Reshaping a minibinder against an NlpC/P60 family protein

The target was an NlpC/P60 family protein from Micrococcaceae, possibly a single domain of it.

Target sequence: MAPKPPKQTPKPKPKPAPESVTPQSSRSYNAAISWAHQIANDNSKGYIYGANGPSNYDCSSFTQTAYSKSGISLPRTSSAQYAAAPTKVPLSQLRRGDLVFSSSNGGRSFYHVAIYLGGGQVLHARNPSSGISVTPLSWVNNLHSSAGRY

The binder was a 71-residue minibinder.

Starting sequence: SSEARRRFEEFLREMREMEQRFEKRMRERFRRRGGDSEDDDLEMDSAMQKFYQGHYPEYEALEKAVEADEE

Structure prediction before any mutation:
């Protein structure tokens, strides 16, 4: 569960349940990642700088909208999404559903964010020419050494 | 206030225009050198990432001004 920190946005956690015997984090991201793939496969959806949906997104509104489908409230900008992530994880421990970030100033701010899918792949809103798609993680420039886990 | 929001929206419009012109120049450069389309896609993606990197400080300052004003 990439939690969020408590936010003013109402996404309360369910009441504590018995210990799960299945991968809880995979299950909790399923709606977000399924929606994200649906958008990536929809040729009528695209990238517009500063857009907030429902037809066009930028990198951080895409992650924000995707994670809302799993009941996870993200703030609007990439920098805020990094800051609000309750857990920072090294890239060696990336899991499906972690957010990876680009920074050119040592992590003081972040100009890009992508959803890690596992297997060295990310799903992100990229630019108007490329739209919204899956790419190798290695295509993300200035990848910050820590990811954000909600 | 509407002034912070107006300034932010004007910035977004200008960014979209600059973005389009930058992409056009990059596509023209690729065409002239006769590059492989897959290598061109990777290079375009990298170039656009640098473009966004360069403009992010202004984006962040303006967005914060909107947030502060609307709180």
């Amino acid at each position: 569960m990439a939690p969020k920190p408590p936010k003013q946005t109402p996404k309360p956690k369910p009441k504590p349940a018995p210990e799960s015997v299945t991968p809880q984090s995979s299950r909790s991201y399923n709606a977000a990642i399924s929606w994200a793939h649906q958008i990536a496969n929809d040729n009528s959806k695209g990238y517009i700088y500063g857009a907030n949906g429902p037809s066009n997104y930028d990198c951080s509104s895409f992650t924000q909208t995707a994670y809302s489908k799993s009941g996870i409230s993200l703030p609007r900008t990439s920098s805020a999404q990094y800051a609000a992530a309750p857990t920072k994880v090294p890239l060696s421990q990336l899991r499906r559903g972690d957010l990876v970030f680009s920074s050119s100033n040592g992590g003081r701010s972040f100009y890009h964010v992508a959803i890690y899918l596992g297997g060295g792949q990310v799903l992100h809103a990229r630019n108007p020419s490329s739209g919204i798609s899956v790419t190798p993680l290695s295509w993300v420039n200035n990848l910050h050494s820590s990811a954000g886990r909600y | 206030s509407s002034e912070a929001r107006r300034r932010f929206e004007e910035f977004l419009r200008e960014m979209r225009e600059m973005e389009q012109r930058f992409e056009k120049r990059m596509r023209e450069r690729f065409r002239r050198r006769g590059g492989d389309s897959e290598d061109d896609d990777l290079e375009m993606d990298s170039a656009m990432q640098k473009f966004y990197q360069g403009h992010y400080p202004e984006y962040e300052a303006l967005e914060k001004a909107v947030e502060a004003d609307e709180e």

The site consisted largely of target loops, including those bearing Tyr49, Tyr111's neighbour Phe110, and Pro128, with short stretches of strand and helix around them. The binder met it with two helices. All structures here are models, and every effect on binding is a prediction drawn from them rather than a measurement.

The first mutant, p.Met48Phe, replaced a second-helix methionine that rested on target Asn127. The binder was now predicted to bind the target far more readily. The phenylalanine covered both Asn127 and Pro128 of the target, probably because a flat aromatic ring suits the nonpolar face of a proline. This mutant became the running best.

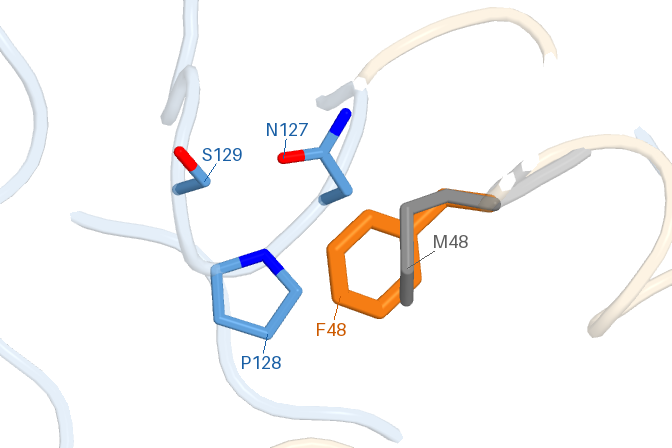
The p.Met48Phe site beside target Asn127, Pro128 and Ser129, with the old side chain gray, the new one orange and target residues blue. The close-ups each come from a single predicted structure, whose polar contacts are dashed; the description keeps to bonds found in a majority of the models.

In p.Met44Ser/p.Tyr52Ile, also on the second helix, the methionine had touched target Ser129, and the tyrosine target Tyr47, Tyr49 and Asn127. The variant was thought to be far less able to bind. The pose shifted, the serine hardly reached the target, and the isoleucine met only target Tyr49 and Tyr111. Either shortened side chain could have been responsible.

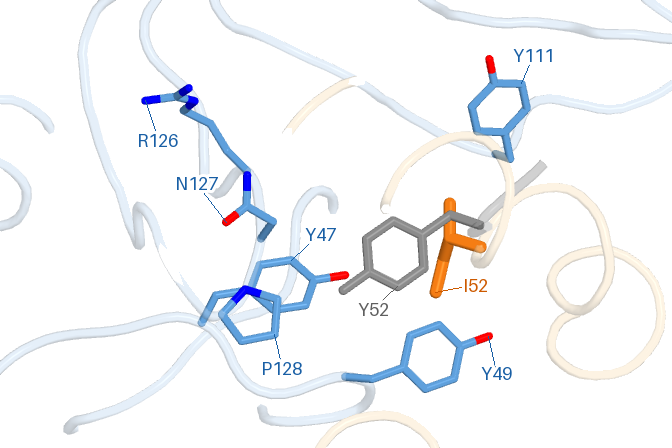
The p.Tyr52Ile site among target Tyr47, Tyr49, Tyr111 and Asn127.

The mutant p.Asp45Gln/p.Gln53Gly altered two polar second-helix residues. The aspartate had formed a salt bridge with target Arg126, hydrogen-bonded to Asn127 and touched Trp139; the glutamine had lain against target Ser104 and Tyr111 and bonded to Asn142. The pair yielded a binder expected to grip far less firmly than the running best. It docked differently, with the new glutamine bonded to target Ser60 and Ser78. Losing the charge, the side chain at 53, or both probably undid the original pose.

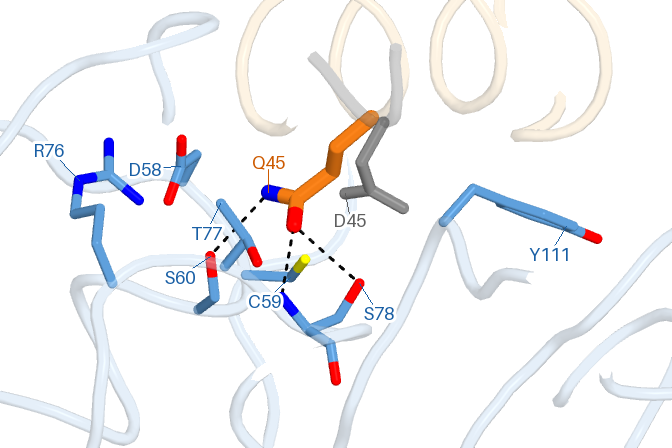
The p.Asp45Gln site near target Ser60, Ser78 and Tyr111, with the old binder laid onto the new pose.

On the first helix, p.Met15Arg replaced a methionine lying against target Tyr49. The binder was predicted to bind far less readily. Arginine still touched that ring, but contacts elsewhere with target Phe110, Ser129 and Trp139 were lost. A charged group may have sat poorly in this nonpolar contact.

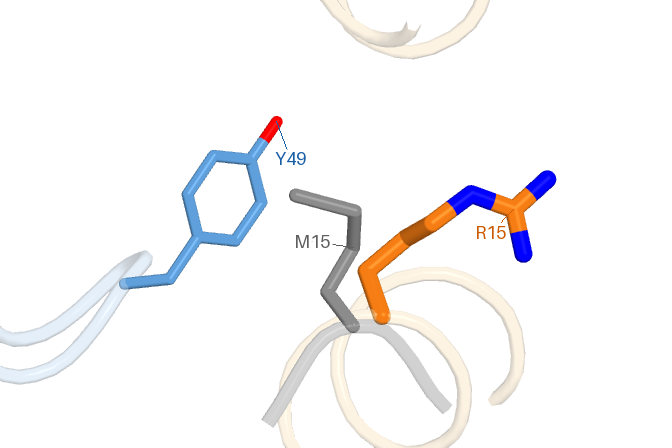
The p.Met15Arg site beside target Tyr49.

In p.Tyr56Phe/p.Glu60Met, both second-helix residues had hydrogen-bonded to target Ser79. The tyrosine had also bonded to the backbone of target Phe110 and lain along Ser109, Phe110 and Tyr111. The variant was thought to be less able to bind. Phenylalanine kept the packing and methionine touched target Ser109, but neither retained the hydrogen bonds, which plausibly explained the decline.

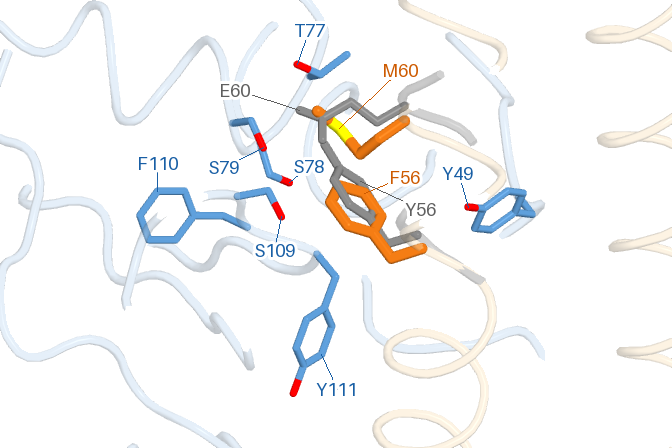
The p.Tyr56Phe/p.Glu60Met sites near target Ser79, Ser109, Phe110 and Tyr111.

The mutant p.Gln49Ser/p.Tyr52Asn changed a second-helix glutamine bonded to the backbone of target Trp139 and Asn141, along with the tyrosine beside target Tyr47 and Tyr49. It yielded a binder expected to grip less firmly. Serine found a hydrogen bond to target Tyr111, whereas asparagine only grazed the target's tyrosines. Lost aromatic packing was a likely cause, although the mutations were not separated.

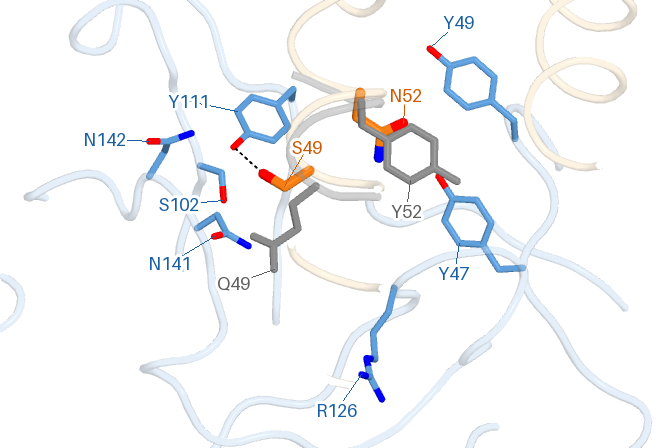
The p.Gln49Ser/p.Tyr52Asn sites near target Tyr47, Tyr49, Tyr111 and Asn141.

With p.Arg27Leu, the first helix gave up an arginine hydrogen-bonded to target Ser129. The binder was predicted to bind about as before. Leucine made no lasting contact, suggesting that the bond contributed little. The running best remained p.Met48Phe.

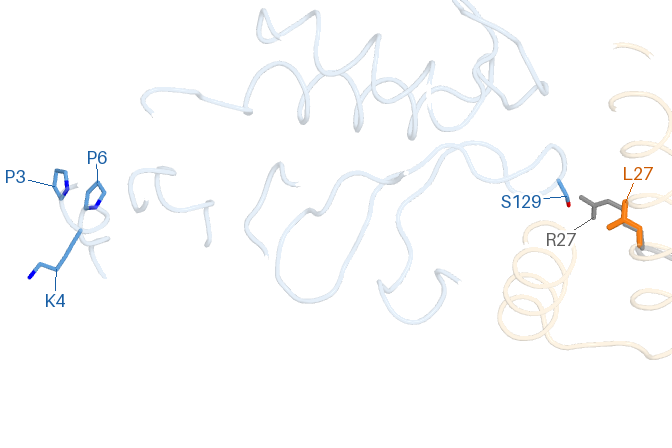
The p.Arg27Leu site near target Ser129, Pro3, Lys4 and Pro6.

In p.Glu19Met/p.Gln49Ser, the first-helix glutamate had rested on target Pro128, and the glutamine had bonded to the target backbone at Trp139 and Asn141. The variant was thought to be better able to bind. Methionine spanned target Tyr49 and Pro128, a nonpolar surface that plausibly suited it better than a carboxylate. Serine bonded to target Tyr111, and binder Tyr52 gained a hydrogen bond to target Tyr47. Neither mutation could take sole credit, and both joined the running best.

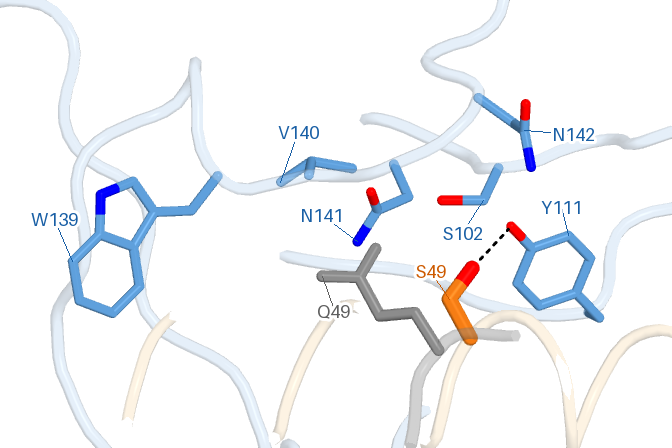
The p.Gln49Ser site near target Tyr111, Trp139, Asn141 and Asn142.

The mutation p.Tyr56His replaced the ring that lay along target Ser109 to Tyr111 and bonded to Ser79 and the Phe110 backbone. It yielded a binder expected to grip about as firmly, and was not kept. Histidine lost the target serines but preserved the backbone bond and the packing on Phe110 and Tyr111. A ring able to donate a hydrogen bond apparently sufficed.

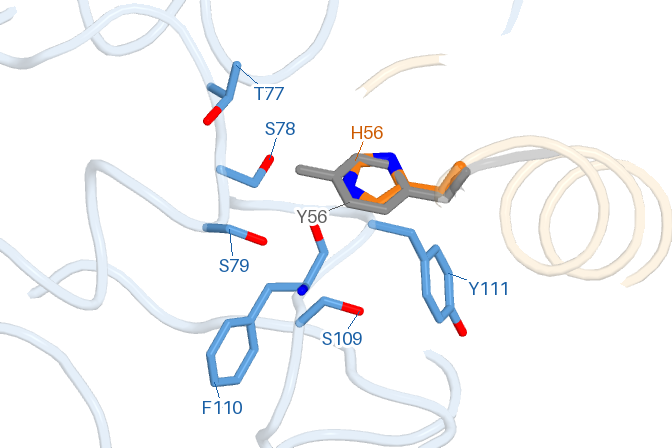
The p.Tyr56His site near target Ser79, Phe110 and Tyr111.

On the second helix, p.Ser46Leu replaced a serine that by then only brushed target Asn141. The binder was predicted to bind much as before, and the mutation was set aside. Leucine likewise only brushed that residue, so its extra bulk seemed to find no use.

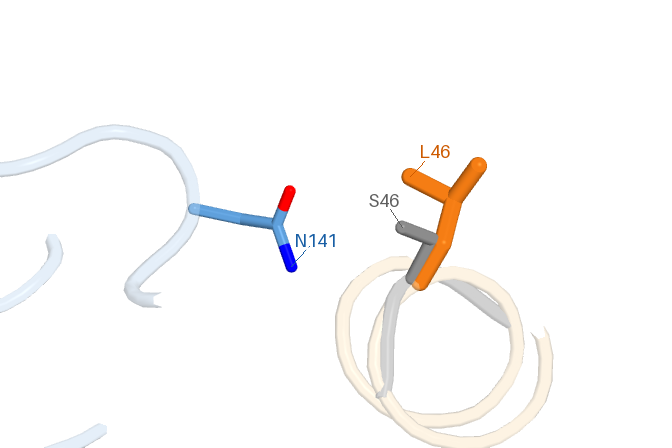
The p.Ser46Leu site beside target Asn141.

In p.Phe48Ile/p.Glu60Lys, the phenylalanine had covered target Asn127 and Pro128, while the glutamate had only grazed target Ser79 and Ser109. The variant was thought to be far less able to bind. No reliable pose emerged, so new contacts could not be read. Removing the ring was a plausible cause, but the charge reversal might also have mattered.

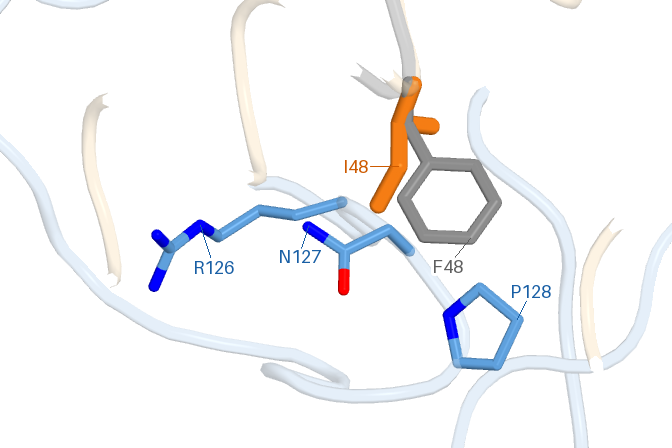
The p.Phe48Ile site near target Arg126, Asn127 and Pro128, with the variant laid onto the earlier design's pose.

The mutation p.Glu28Arg reversed a first-helix charge that had no steady partner on the target. It yielded a binder expected to grip about as firmly, and was not kept. Arginine found no partner either, consistent with a position outside the interface.

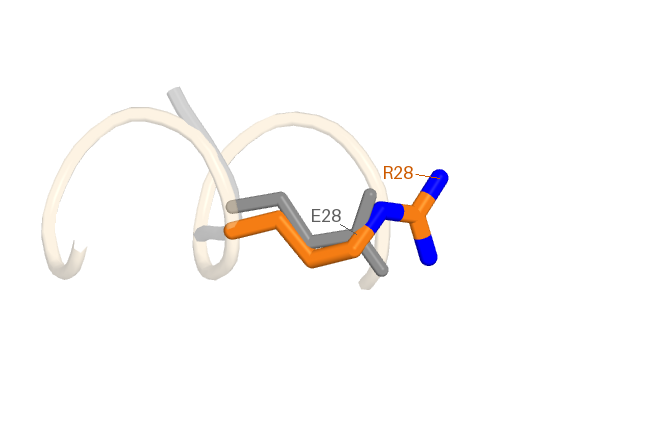
The p.Glu28Arg site, with no target residue close enough to be drawn.

The mutation p.Tyr52Met replaced the tyrosine that now nestled among target Tyr47, Tyr49 and Tyr111 and bonded to Tyr47 and the Arg126 backbone. The binder was predicted to bind less readily. Methionine still touched target Tyr49 and Tyr111 but made neither bond. This single change suggested that the pocket needed the ring, its hydroxyl or both, beyond mere hydrophobic bulk.

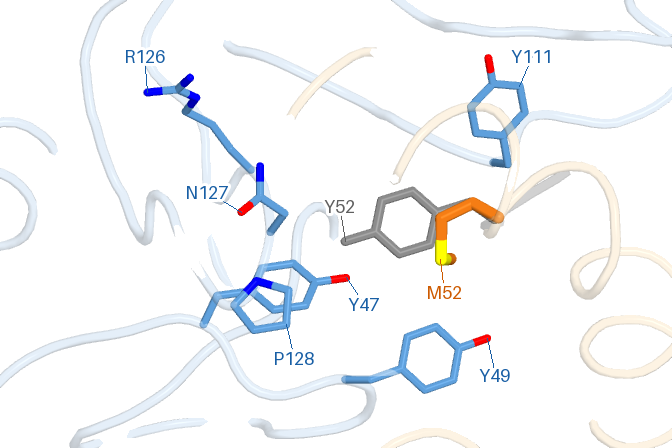
The p.Tyr52Met site among target Tyr47, Tyr49, Tyr111 and Arg126.

In p.Leu12Val/p.Glu60Tyr, the first-helix leucine had lain on target Tyr49 and Gly50, and the glutamate had skimmed target Ser79 and Ser109. The variant was thought to be far less able to bind. Neither new residue held a contact, the pose shifted, and binder Tyr52 lost its bond to the target backbone. Valine may have been too short, though the bulky tyrosine could not be excluded as a cause.

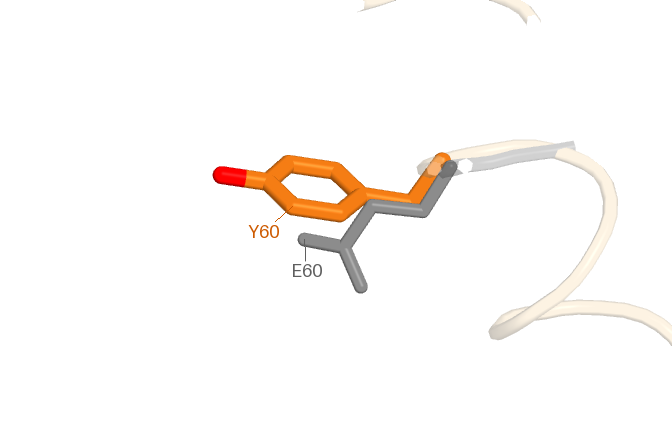
The p.Glu60Tyr site, with the old binder laid onto the new pose and no target residue close enough to be drawn.

The mutation p.Glu63Leu changed a second-helix glutamate resting on target Thr77. It yielded a binder expected to grip about as firmly, and was not kept. Leucine scarcely met the threonine, implying that this contact carried little weight.

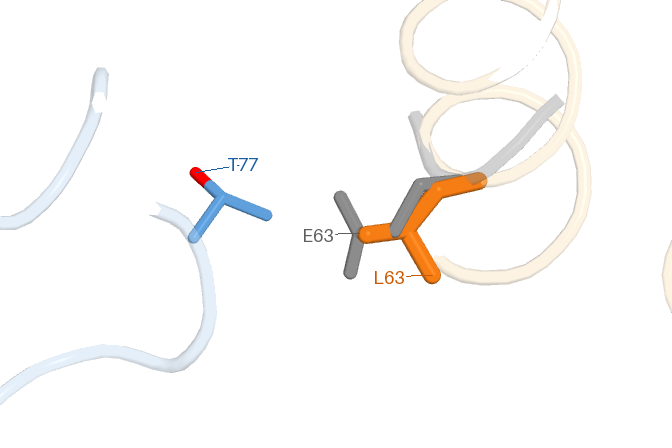
The p.Glu63Leu site beside target Thr77.

The mutation p.Met44Asp replaced the methionine lying against target Ser129. The binder was predicted to bind far less readily, and no dependable pose was found. A short, charged side chain may have lost the packing or disturbed the helix, as serine might have done earlier, but the modest original contact did not explain so large an effect.

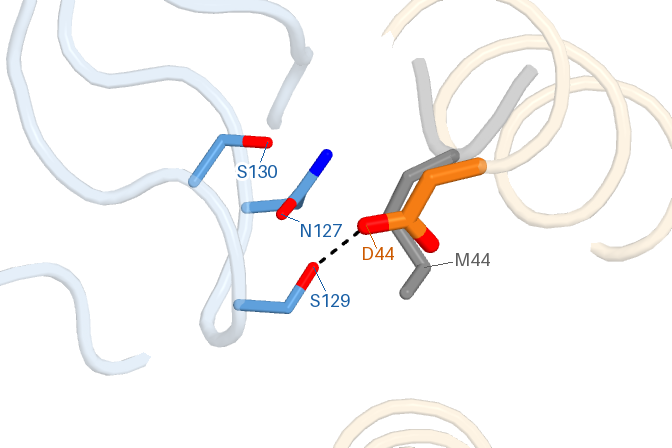
The p.Met44Asp site near target Asn127, Ser129 and Ser130.

In p.Met19His/p.Tyr52Ile, the methionine had spanned target Tyr49 and Pro128, and the tyrosine had filled the pocket beside target Tyr47. The variant was thought to be far less able to bind. Histidine kept the methionine's partners, while isoleucine lost both target Tyr47 and the Arg126 backbone. This agreed with the other replacements of binder Tyr52, though histidine may have added to the cost.

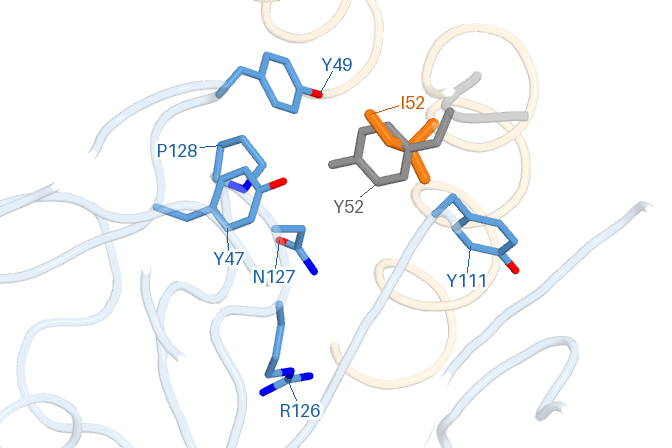
The p.Tyr52Ile site among target Tyr47, Tyr49, Tyr111 and Arg126.

The mutant p.Arg27Ile/p.Leu42Ile changed the arginine bonded to target Ser129 and a second-helix leucine resting on target Trp139. It yielded a binder expected to grip about as firmly, and was not kept. Position 27 lost its contact, while isoleucine at 42 still met the tryptophan, which apparently accepted either branched side chain.

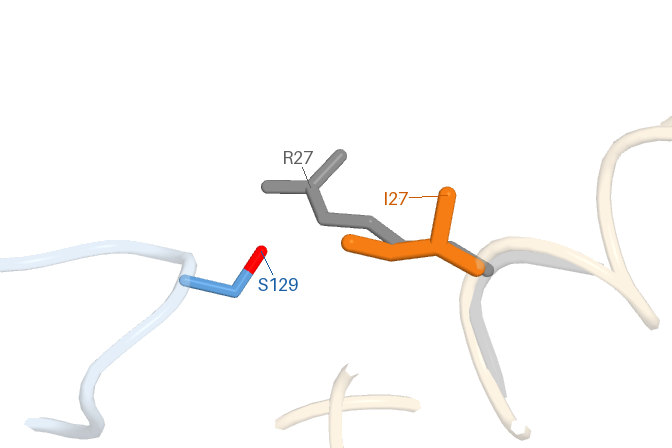
The p.Arg27Ile site near target Ser129.

The mutation p.Arg27Met also replaced the arginine bonded to target Ser129. The binder was predicted to bind about as before, and the running best stood. Methionine only grazed the serine, again suggesting that the hydrogen bond was dispensable.

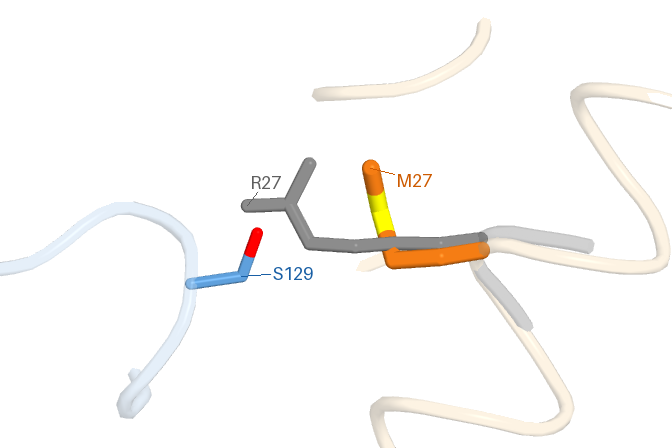
The p.Arg27Met site near target Ser129.

The best design overall was p.Glu19Met/p.Met48Phe/p.Gln49Ser. It had a confidently modelled interface and was predicted to bind far better than the starting design.

Final sequence: SSEARRRFEEFLREMREMMQRFEKRMRERFRRRGGDSEDDDLEMDSAFSKFYQGHYPEYEALEKAVEADEE

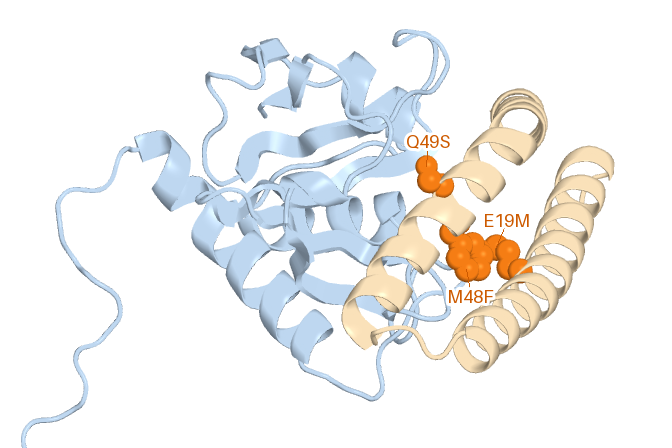
The final complex, with the target pale blue, the binder pale orange and the side chains of p.Glu19Met/p.Met48Phe/p.Gln49Ser as orange spheres.

For this target, the predictions favored an aromatic ring at binder position 48, over target Asn127 and Pro128, and tyrosine at 52, among the target's tyrosines. They favored methionine at 15 against target Tyr49 and at 44 against target Ser129, and a hydrogen-bonding ring at 56 beside target Phe110. Methionine at 19 and serine at 49 were favored as a pair. Binder Leu12, Gln53 and Asp45, the last paired with target Arg126, seemed worth retaining, as did Glu60, although each was changed only alongside another residue. Binder positions 27, 28, 42, 46 and 63 tolerated the substitutions tried without predicted gain. The changes to avoid were arginine at 15, aspartate at 44, and the loss of a ring at 52 or, probably, at 48.